# Nanobody variants against the resolvase RusA

A phenylalanine in a loop just beyond an N-terminal strand marked this site on the Holliday junction resolvase RusA, a prophage-encoded endonuclease from bacteria. The binder was a 124-residue nanobody. All structures and binding effects described here were computed, and none was measured in an experiment.

Target sequence: MNEVKIIIFDIPPSNNKYMGNSHSFHEYRVEKQKWEWLVRSAIKKRPNRPFKKAEVIIEYFFGDRKRRDPDNYSGKFLLDGLTKCGILEDDSFENIQLNLKGNYDKKNPRTEITVKEVN

Starting nanobody: DVQLVESGGGLVQPGGSLRLSCAASGFTSSLNTQGWFRQAPGKEREFIGAIVISIGKAYYAVSEKGRFTISRDNSKNTLYLQMNSLRPEDTAVYYCAANTVVLISNNPDDWNYWGQGTLVTVSS

Here is the predicted structure of the unmutated complex.
């Protein structure tokens, strides 16, 4: 059973940051490209084929204890990056089961992504 | 260019303990992750666990039952595997591995550097 863990020492912004007209479409696109690059940089080799079905666990380690709701940290940029980098075949409900976890680590704020191949 | 050399293997009785070492040399500043694998006779190479060097946190295979502890002495560029309550089925060649990215994988093909291995035999 194949399993990969990627650790990125950054945390994607809340989904709310790009709601309404507070940011340009250009800023959203730049952030999406940043996270694609971060995911790609964490991967030295790809599997011979993308995982067709996977459990994806995203655990955020926030640097403070501010209240955060899971639906604002759904992992959109991370899932897009995993798909574009060839780890996932697609990030639809038919392809993945997504589990989101929040945690606290003042010293090492980060995002831990675990992708487990399933049948 | 990085070289990894394991040591500390040997013959040990069931229930015993053993500490393996993996000394890294060469361009060690490029390393981000080090880990342990083992290969029992007739079996595929099995992931045990790994440590992320910058934060000192160890991550273990799901099958690991808490008998093994991974640590690292960064001043010596040396990775350790403390094995307790050893059983005959722990008999294997133990390999040290390292990556230049912060990636932990149970697939041996995802690791940049490998040691030559050290044999651990658990037998009465």
């Amino acid at each position: 059973m194949n399993e990969v863990k990627i650790i990125i020492f950054d945390i994607p912004p809340s989904n709310n940051k790009y709601m309404g007209n507070s940011h340009s479409f250009h800023e959203y696109r730049v952030e999406k490209q940043k996270w694609e690059w971060l995911v790609r940089s964490a991967i030295k080799k790809r599997p011979n084929r993308p995982f067709k079905k996977a459990e994806v666990i995203i655990e955020y380690f926030f640097g403070d204890r501010k209240r955060r709701d899971p639906d604002n940290y759904s992992g959109k940029f991370l899932l897009d990056g995993l798909t574009k980098c060839g780890i996932l075949e697609d990030d639809s409900f038919e392809n993945i089961q997504l589990n989101l976890k929040g945690n606290y680590d003042k010293k090492n704020p980060r995002t831990e992504i675990t992708v487990k191949e399933v049948n | 260019d990085v070289q990894l050399v394991e040591s500390g293997g040997g013959l040990v009785q069931p229930g015993g303990s053993l500490r393996l070492s993996c000394a890294a040399s060469g361009f060690t500043s490029s390393l981000n992750t080090q880990g342990w694998f083992r290969q029992a006779p007739g079996k595929e190479r099995e992931f045990i666990g790994a440590i992320v060097i910058s934060i000192g946190k160890a991550y273990y295979a799901v099958s690991e039952k808490g008998r093994f502890t991974i640590s690292r002495d960064n001043s010596k560029n040396t990775l350790y595997l403390q094995m307790n309550s050893l059983r005959p089925e722990d008999t294997a060649v133990y390999y040290c591995a390292a990556n230049t990215v912060v990636l932990i994988s149970n697939n041996p093909d995802d690791w940049n550097y490998w040691g030559q291995g050290t044999l651990v035999t658990v037998s009465s």

Residues were numbered sequentially along each chain, without an antibody numbering scheme. In the starting model, CDR3 lay along the target strand, with binder Val102, Ile104 and Asn106 forming backbone hydrogen bonds to target Ile7, Lys5 and Glu3, respectively. In CDR2, Ile55 rested against the target's phenylalanine, Phe9, while Lys57 and Tyr59 engaged target Glu112. This nanobody was the first working design, the best so far, from which variants were made and against which they were judged.

## CDR3 along the target strand

The binder with p.Val101Thr and p.Leu103Tyr was predicted to fall far short of the working design. Binder Val101 had rested on target Ala42, and Leu103 had grazed the strand and the Ala42 to Lys44 stretch. The variant could not be placed reliably on the target. Added polarity or bulk may have been responsible, but the two substitutions could not be judged separately.

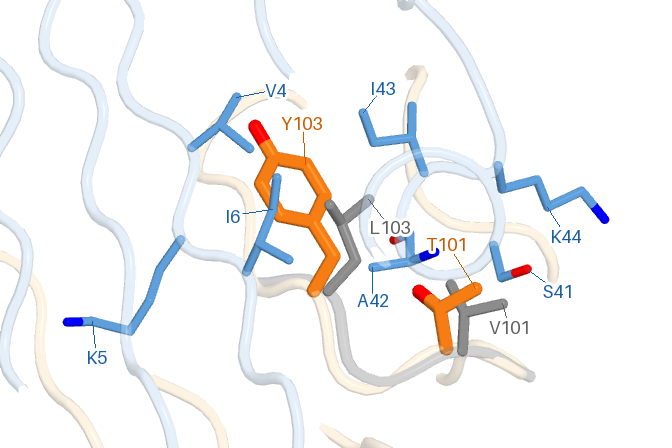
Binder p.Val101Thr and p.Leu103Tyr on the earlier pose, with old side chains gray, new ones orange, and target residues including Val4 and Ala42 blue. Only one of the repeated predictions is pictured each time, with dashes for its possible hydrogen bonds; some don't hold up in repeat predictions, and the text doesn't count them.

The variant bearing p.Ser105Arg underperformed the working design by a wide predicted margin. Binder Ser105 had only brushed target Glu3 and Val4, yet arginine left no dependable pose. A long, charged side chain may not have fitted so close to the paired strands.

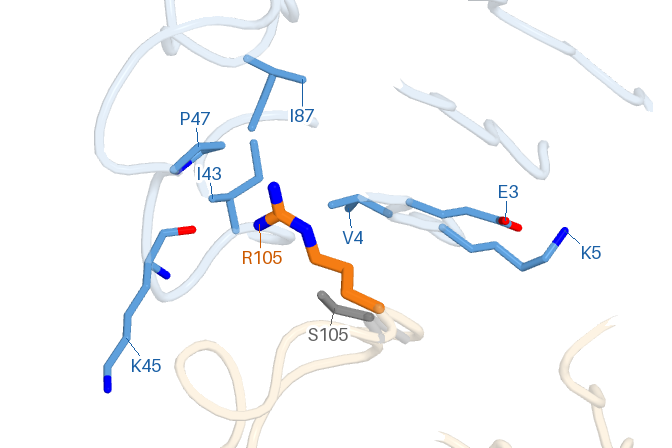
Binder p.Ser105Arg on the earlier pose, near target Glu3, Val4 and Lys5.

In brief, the prediction for p.Asn106Gln was much worse. Binder Asn106 had hydrogen-bonded to the backbone of target Met1 and Glu3 and lain against Asn2 and Glu3. Glutamine kept the amide, but no convincing complex emerged, suggesting that one extra methylene carried the group past its partners.

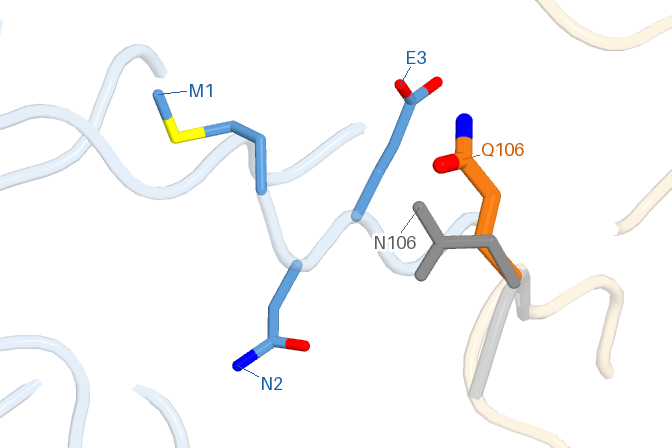
Binder p.Asn106Gln on the earlier pose, beside target Met1, Asn2 and Glu3.

## The flanks and middle of CDR3

The binder was changed by p.Asn112Asp, and what followed was a predicted enhancement of binding. Binder Asn112 had leaned on target Lys44, whereas the aspartate held no persistent contact. Elsewhere, binder Thr100 gained a hydrogen bond to Lys44 and Leu103 settled against target Val4, although Val102 lost its contact with target Phe9. A negative charge near target Lys44 and Lys45 was a plausible source of the gain. This variant became the working design.

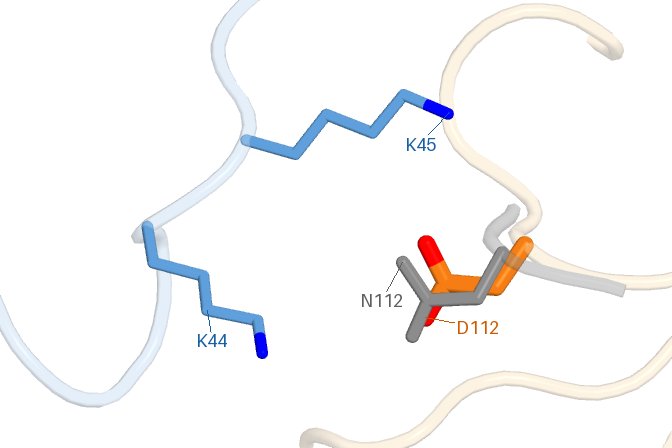
Binder p.Asn112Asp with target Lys44 and Lys45.

With p.Thr100Asn and p.Ile104Phe, the binder was expected to bind less well than the working design. Binder position 100 lost its hydrogen bond to target Lys44, and the nanobody adopted a different pose. Where Ile104 had paired with target Lys5, Phe104 lay against target Val30, Gln33, Lys34 and Trp37. Neither substitution alone could be blamed for the move.

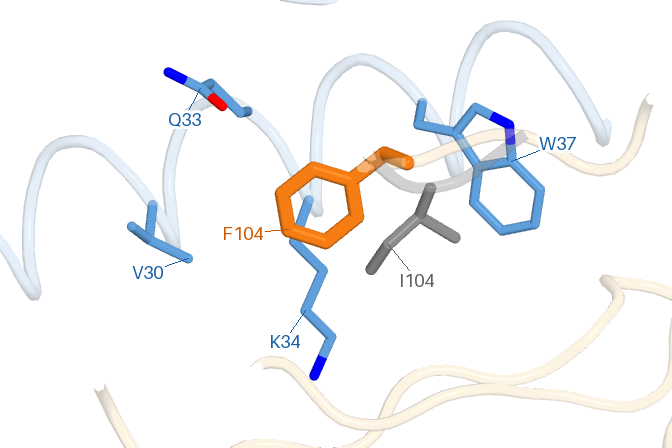
Binder p.Ile104Phe near target Val30, Gln33, Lys34 and Trp37, with the old binder laid onto the new pose.

The variant bearing p.Ser105Arg, this time alongside Asp112, performed far below the working design in the predictions. The serine's light contact with target Glu3 and Val4 again gave way to an unresolved pose. The same result in two backgrounds pointed to a local difficulty with arginine.

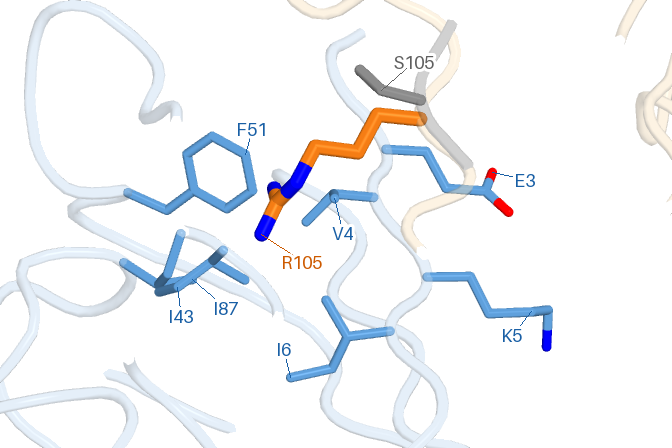
Binder p.Ser105Arg on the earlier pose, near target Glu3, Val4 and Phe51.

## CDR2 and target Glu112

The computed verdict on p.Tyr59Arg was far worse. Binder Tyr59 had lain against target Lys5, Ile7 and Glu112 and hydrogen-bonded to the glutamate. Arginine could in principle have paired with that acid, but no reliable complex was obtained. The ring's packing probably mattered, and a positive charge may have been unwelcome beside target Lys5 and Arg110.

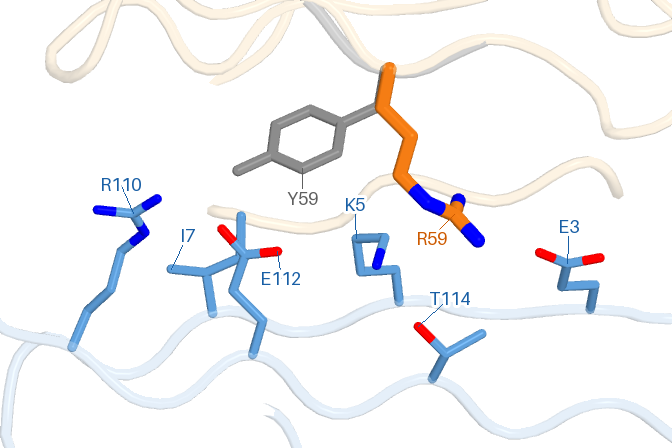
Binder p.Tyr59Arg on the earlier pose, among target Lys5, Ile7, Arg110 and Glu112.

The binder was changed by p.Ser54Met and p.Tyr59Gln, and severe impairment of predicted binding followed. Binder Ser54 had only skimmed target Phe9, while Tyr59 had supplied both packing and a hydrogen bond. The variant's placement was uncertain. Loss of the aromatic ring would explain both results at position 59, although the methionine may have contributed here.

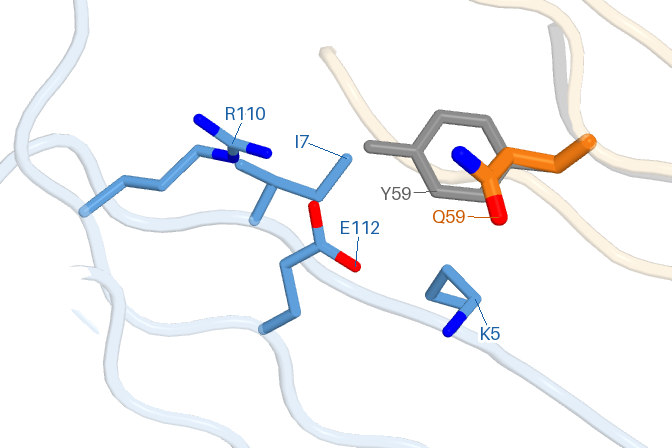
Binder p.Tyr59Gln on the earlier pose, facing target Lys5, Ile7 and Glu112.

## CDR3 between the strand and the basic loop

The binder with p.Leu103Asp was predicted to trail the working design badly. Binder Leu103 had made a nonpolar contact with target Val4, and the aspartate variant had no trustworthy pose. Stripping water from a carboxylate in such hydrophobic surroundings was probably too costly.

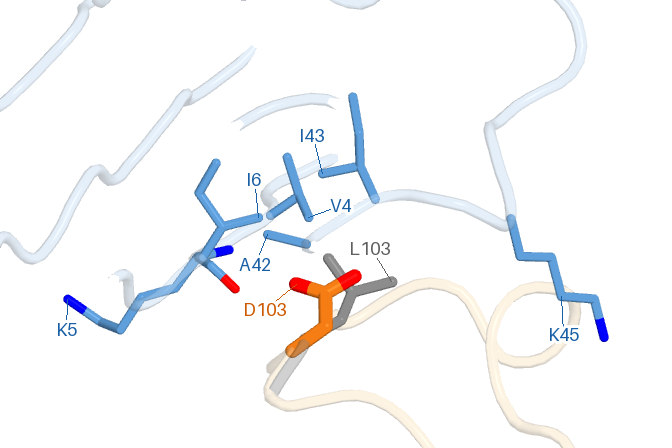
Binder p.Leu103Asp on the earlier pose, near target Val4, Ile6 and Ile43.

The variant bearing p.Leu103Phe and p.Asn106Asp greatly underperformed the working design in the modelling, and no binding mode could be assigned. Phenylalanine kept binder position 103 hydrophobic but may have crowded target Val4. Aspartate lacked the amide donor that Asn106 had offered the backbone of target Met1 and Glu3, and it brought a like charge near that glutamate. Either change could have sufficed.

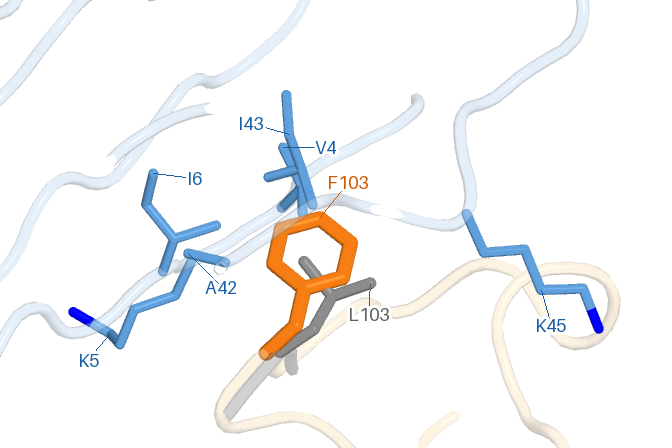
Binder p.Leu103Phe on the earlier pose, near target Val4, Ile6 and Ala42.

Put briefly, p.Trp111Asp was predicted to be much worse. Binder Trp111 had held no lasting contact with the target, so the contacts did not explain why the pose became uncertain. The large ring may have supported the shape of CDR3 from within the nanobody.

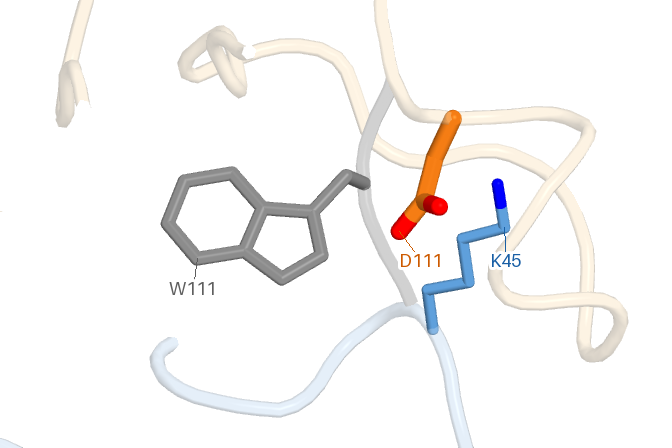
Binder p.Trp111Asp on the earlier pose, with target Lys45.

Changing the binder by p.Ser105Lys and p.Asn107Leu brought a steep fall in predicted binding. Binder Ser105 had lightly touched target Glu3 and Val4, and Asn107 had grazed target Asn2. The variant found no well-defined position. Lysine echoed the long, positive arginine tried at 105, but its effect could not be separated from the leucine's.

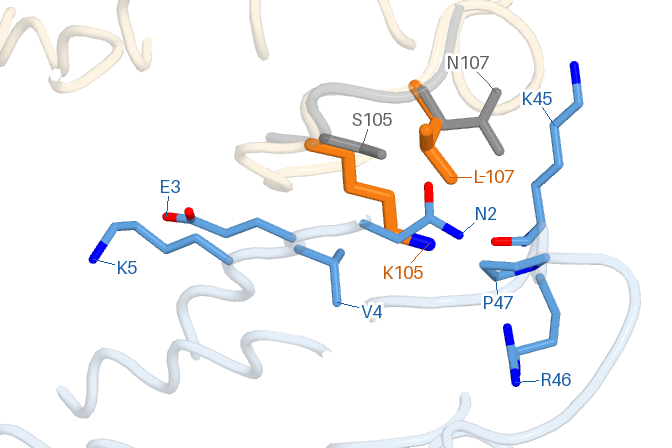
Binder p.Ser105Lys and p.Asn107Leu on the earlier pose, near target Asn2, Glu3 and Val4.

The binder with p.Trp111Tyr was expected to bind far less well than the working design. Neither aromatic residue made steady contact with the target, and binder Val102 even regained its packing against target Phe9. The interface therefore offered no explanation. Together with the aspartate result, this suggested a structural role for tryptophan that a smaller ring could not fill.

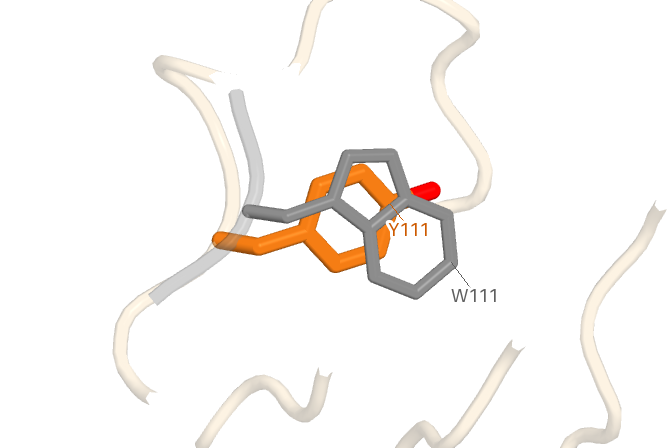
Binder p.Trp111Tyr, with no target residue near enough to be drawn.

## CDR3 near target Ile7 and Phe9

The variant bearing p.Val102Tyr outperformed the working design by a large predicted margin. Binder Tyr102 kept the valine's backbone hydrogen bond and packing with target Ile7, and it also reached Phe9. Binder Val52 gained contact with Ile7 as well. The Thr100 hydrogen bond to target Lys44 disappeared, as did the packing of Leu103 and Ile104 on target Val4 and Lys5. Covering the hydrophobic patch with a ring apparently outweighed those losses, and the variant became the working design.

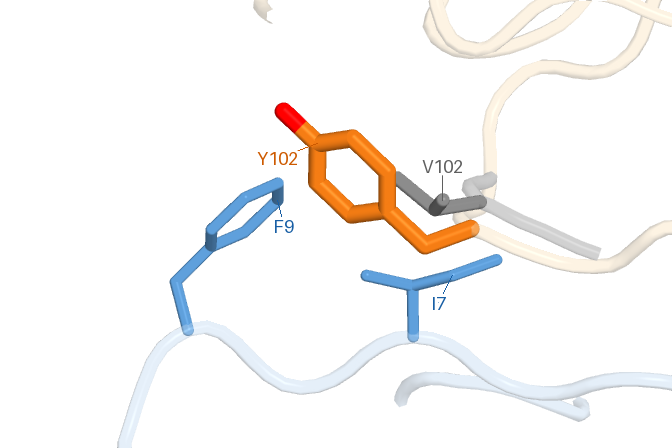
Binder p.Val102Tyr with target Ile7 and Phe9.

For p.Tyr102Glu, the short version of the prediction was far worse. The binder's ring had covered target Ile7 and Phe9, and with glutamate no credible pose remained. Glutamate could have offered the same backbone hydrogen bond, so the likely problem was a charged side chain facing two nonpolar ones.

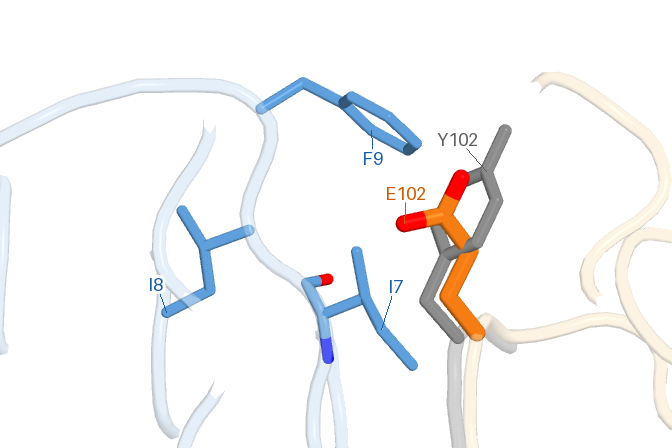
Binder p.Tyr102Glu on the earlier pose, beside target Ile7, Ile8 and Phe9.

The binder was changed by p.Leu103Asn, and modelled binding was heavily impaired. In this background, binder Leu103 had only brushed target Val4, Lys5, Ile6 and Ala42, yet replacing it left the complex unresolved. Neutral asparagine fared poorly just as aspartate had, which implicated the loss of hydrophobic character more than charge alone.

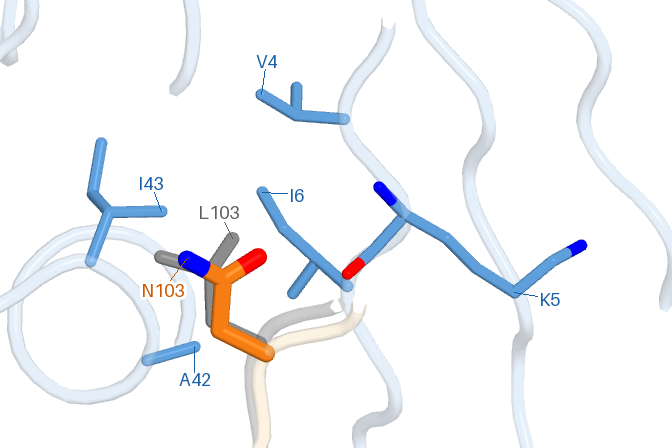
Binder p.Leu103Asn on the earlier pose, near target Val4, Ile6 and Ala42.

## The margins of the interface

The binder with p.Thr33Ile and p.Asp110Leu was predicted to outbind the working design. Position 33 in CDR1 made no steady target contact before or after. Binder Asp110 had scarcely reached target Val4, whereas Leu110 nestled against target Lys45, Arg46 and Pro47. Binder Leu103 now pressed on target Val4 and Ile43, and Ile104 on Lys5, while Val52 lost Ile7. Leucine plausibly suited the proline ring and the aliphatic stems of the basic residues, although neither substitution was tested alone. Both were carried into the working design.

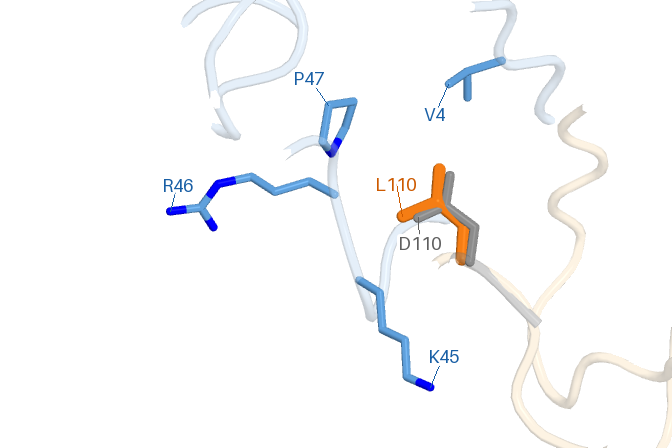
Binder p.Asp110Leu with target Val4, Lys45, Arg46 and Pro47.

The variant bearing p.Ile55Gln and p.Asp112Trp fell far below the working design in predicted binding. Binder Ile55 had sat against target Phe9, Asn108 and Arg110, and binder Asp112 had by now formed a salt bridge with target Lys45. Neither replacement kept a stable contact. The salt bridge from binder Lys57 to target Glu112 also vanished, along with the packing of Ile104 on target Lys5. With both loops affected, the loss could not be assigned to one substitution.

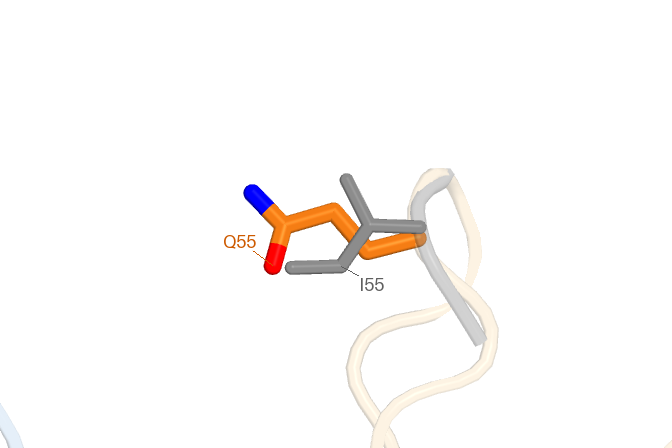
Binder p.Ile55Gln, with the old binder laid onto the new pose and no target residue close enough to draw.

## The whole interface

The best design carried p.Thr33Ile, p.Val102Tyr, p.Asp110Leu and p.Asn112Asp. It ranked far above the start in predicted binding, and its interface was modelled with confidence.

Final nanobody: DVQLVESGGGLVQPGGSLRLSCAASGFTSSLNIQGWFRQAPGKEREFIGAIVISIGKAYYAVSEKGRFTISRDNSKNTLYLQMNSLRPEDTAVYYCAANTVYLISNNPDLWDYWGQGTLVTVSS

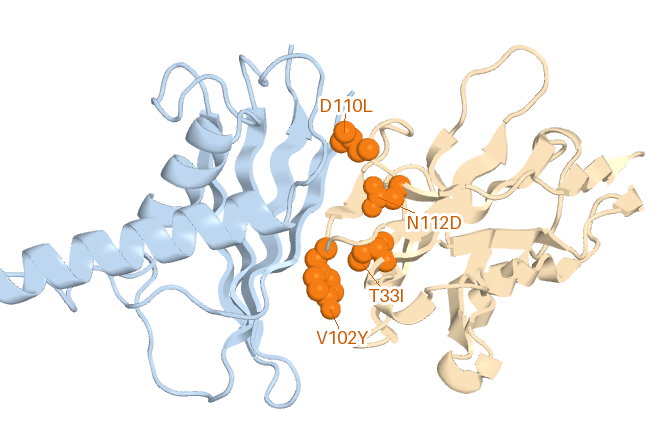
The final complex, with the target pale blue, the binder pale orange and side chains that differ from the start as orange spheres.

The predictions favored a CDR3 that paired its backbone with the target strand through binder positions 102 and 104. Along that stretch they preferred an aromatic side chain at 102 to cover target Ile7 and Phe9, leucine at 103 against Val4 and Ile43, a small serine at 105, and asparagine at 106 to hydrogen-bond with the target's N-terminal backbone. Beside the target's basic loop they favored aspartate at binder 112 and leucine at 110, the latter tested only together with Ile33. In CDR2, the preferred design kept hydrophobic Ile55 on target Phe9, with Lys57 and aromatic Tyr59 engaging target Glu112.

The binder changes to avoid, according to these predictions, were an acid at 102, polar residues at 103, long positive side chains at 105, a longer amide at 106 and loss of the ring at 59. The predictions also favored keeping Trp111, whose replacement was costly even when it had no steady contact with the target.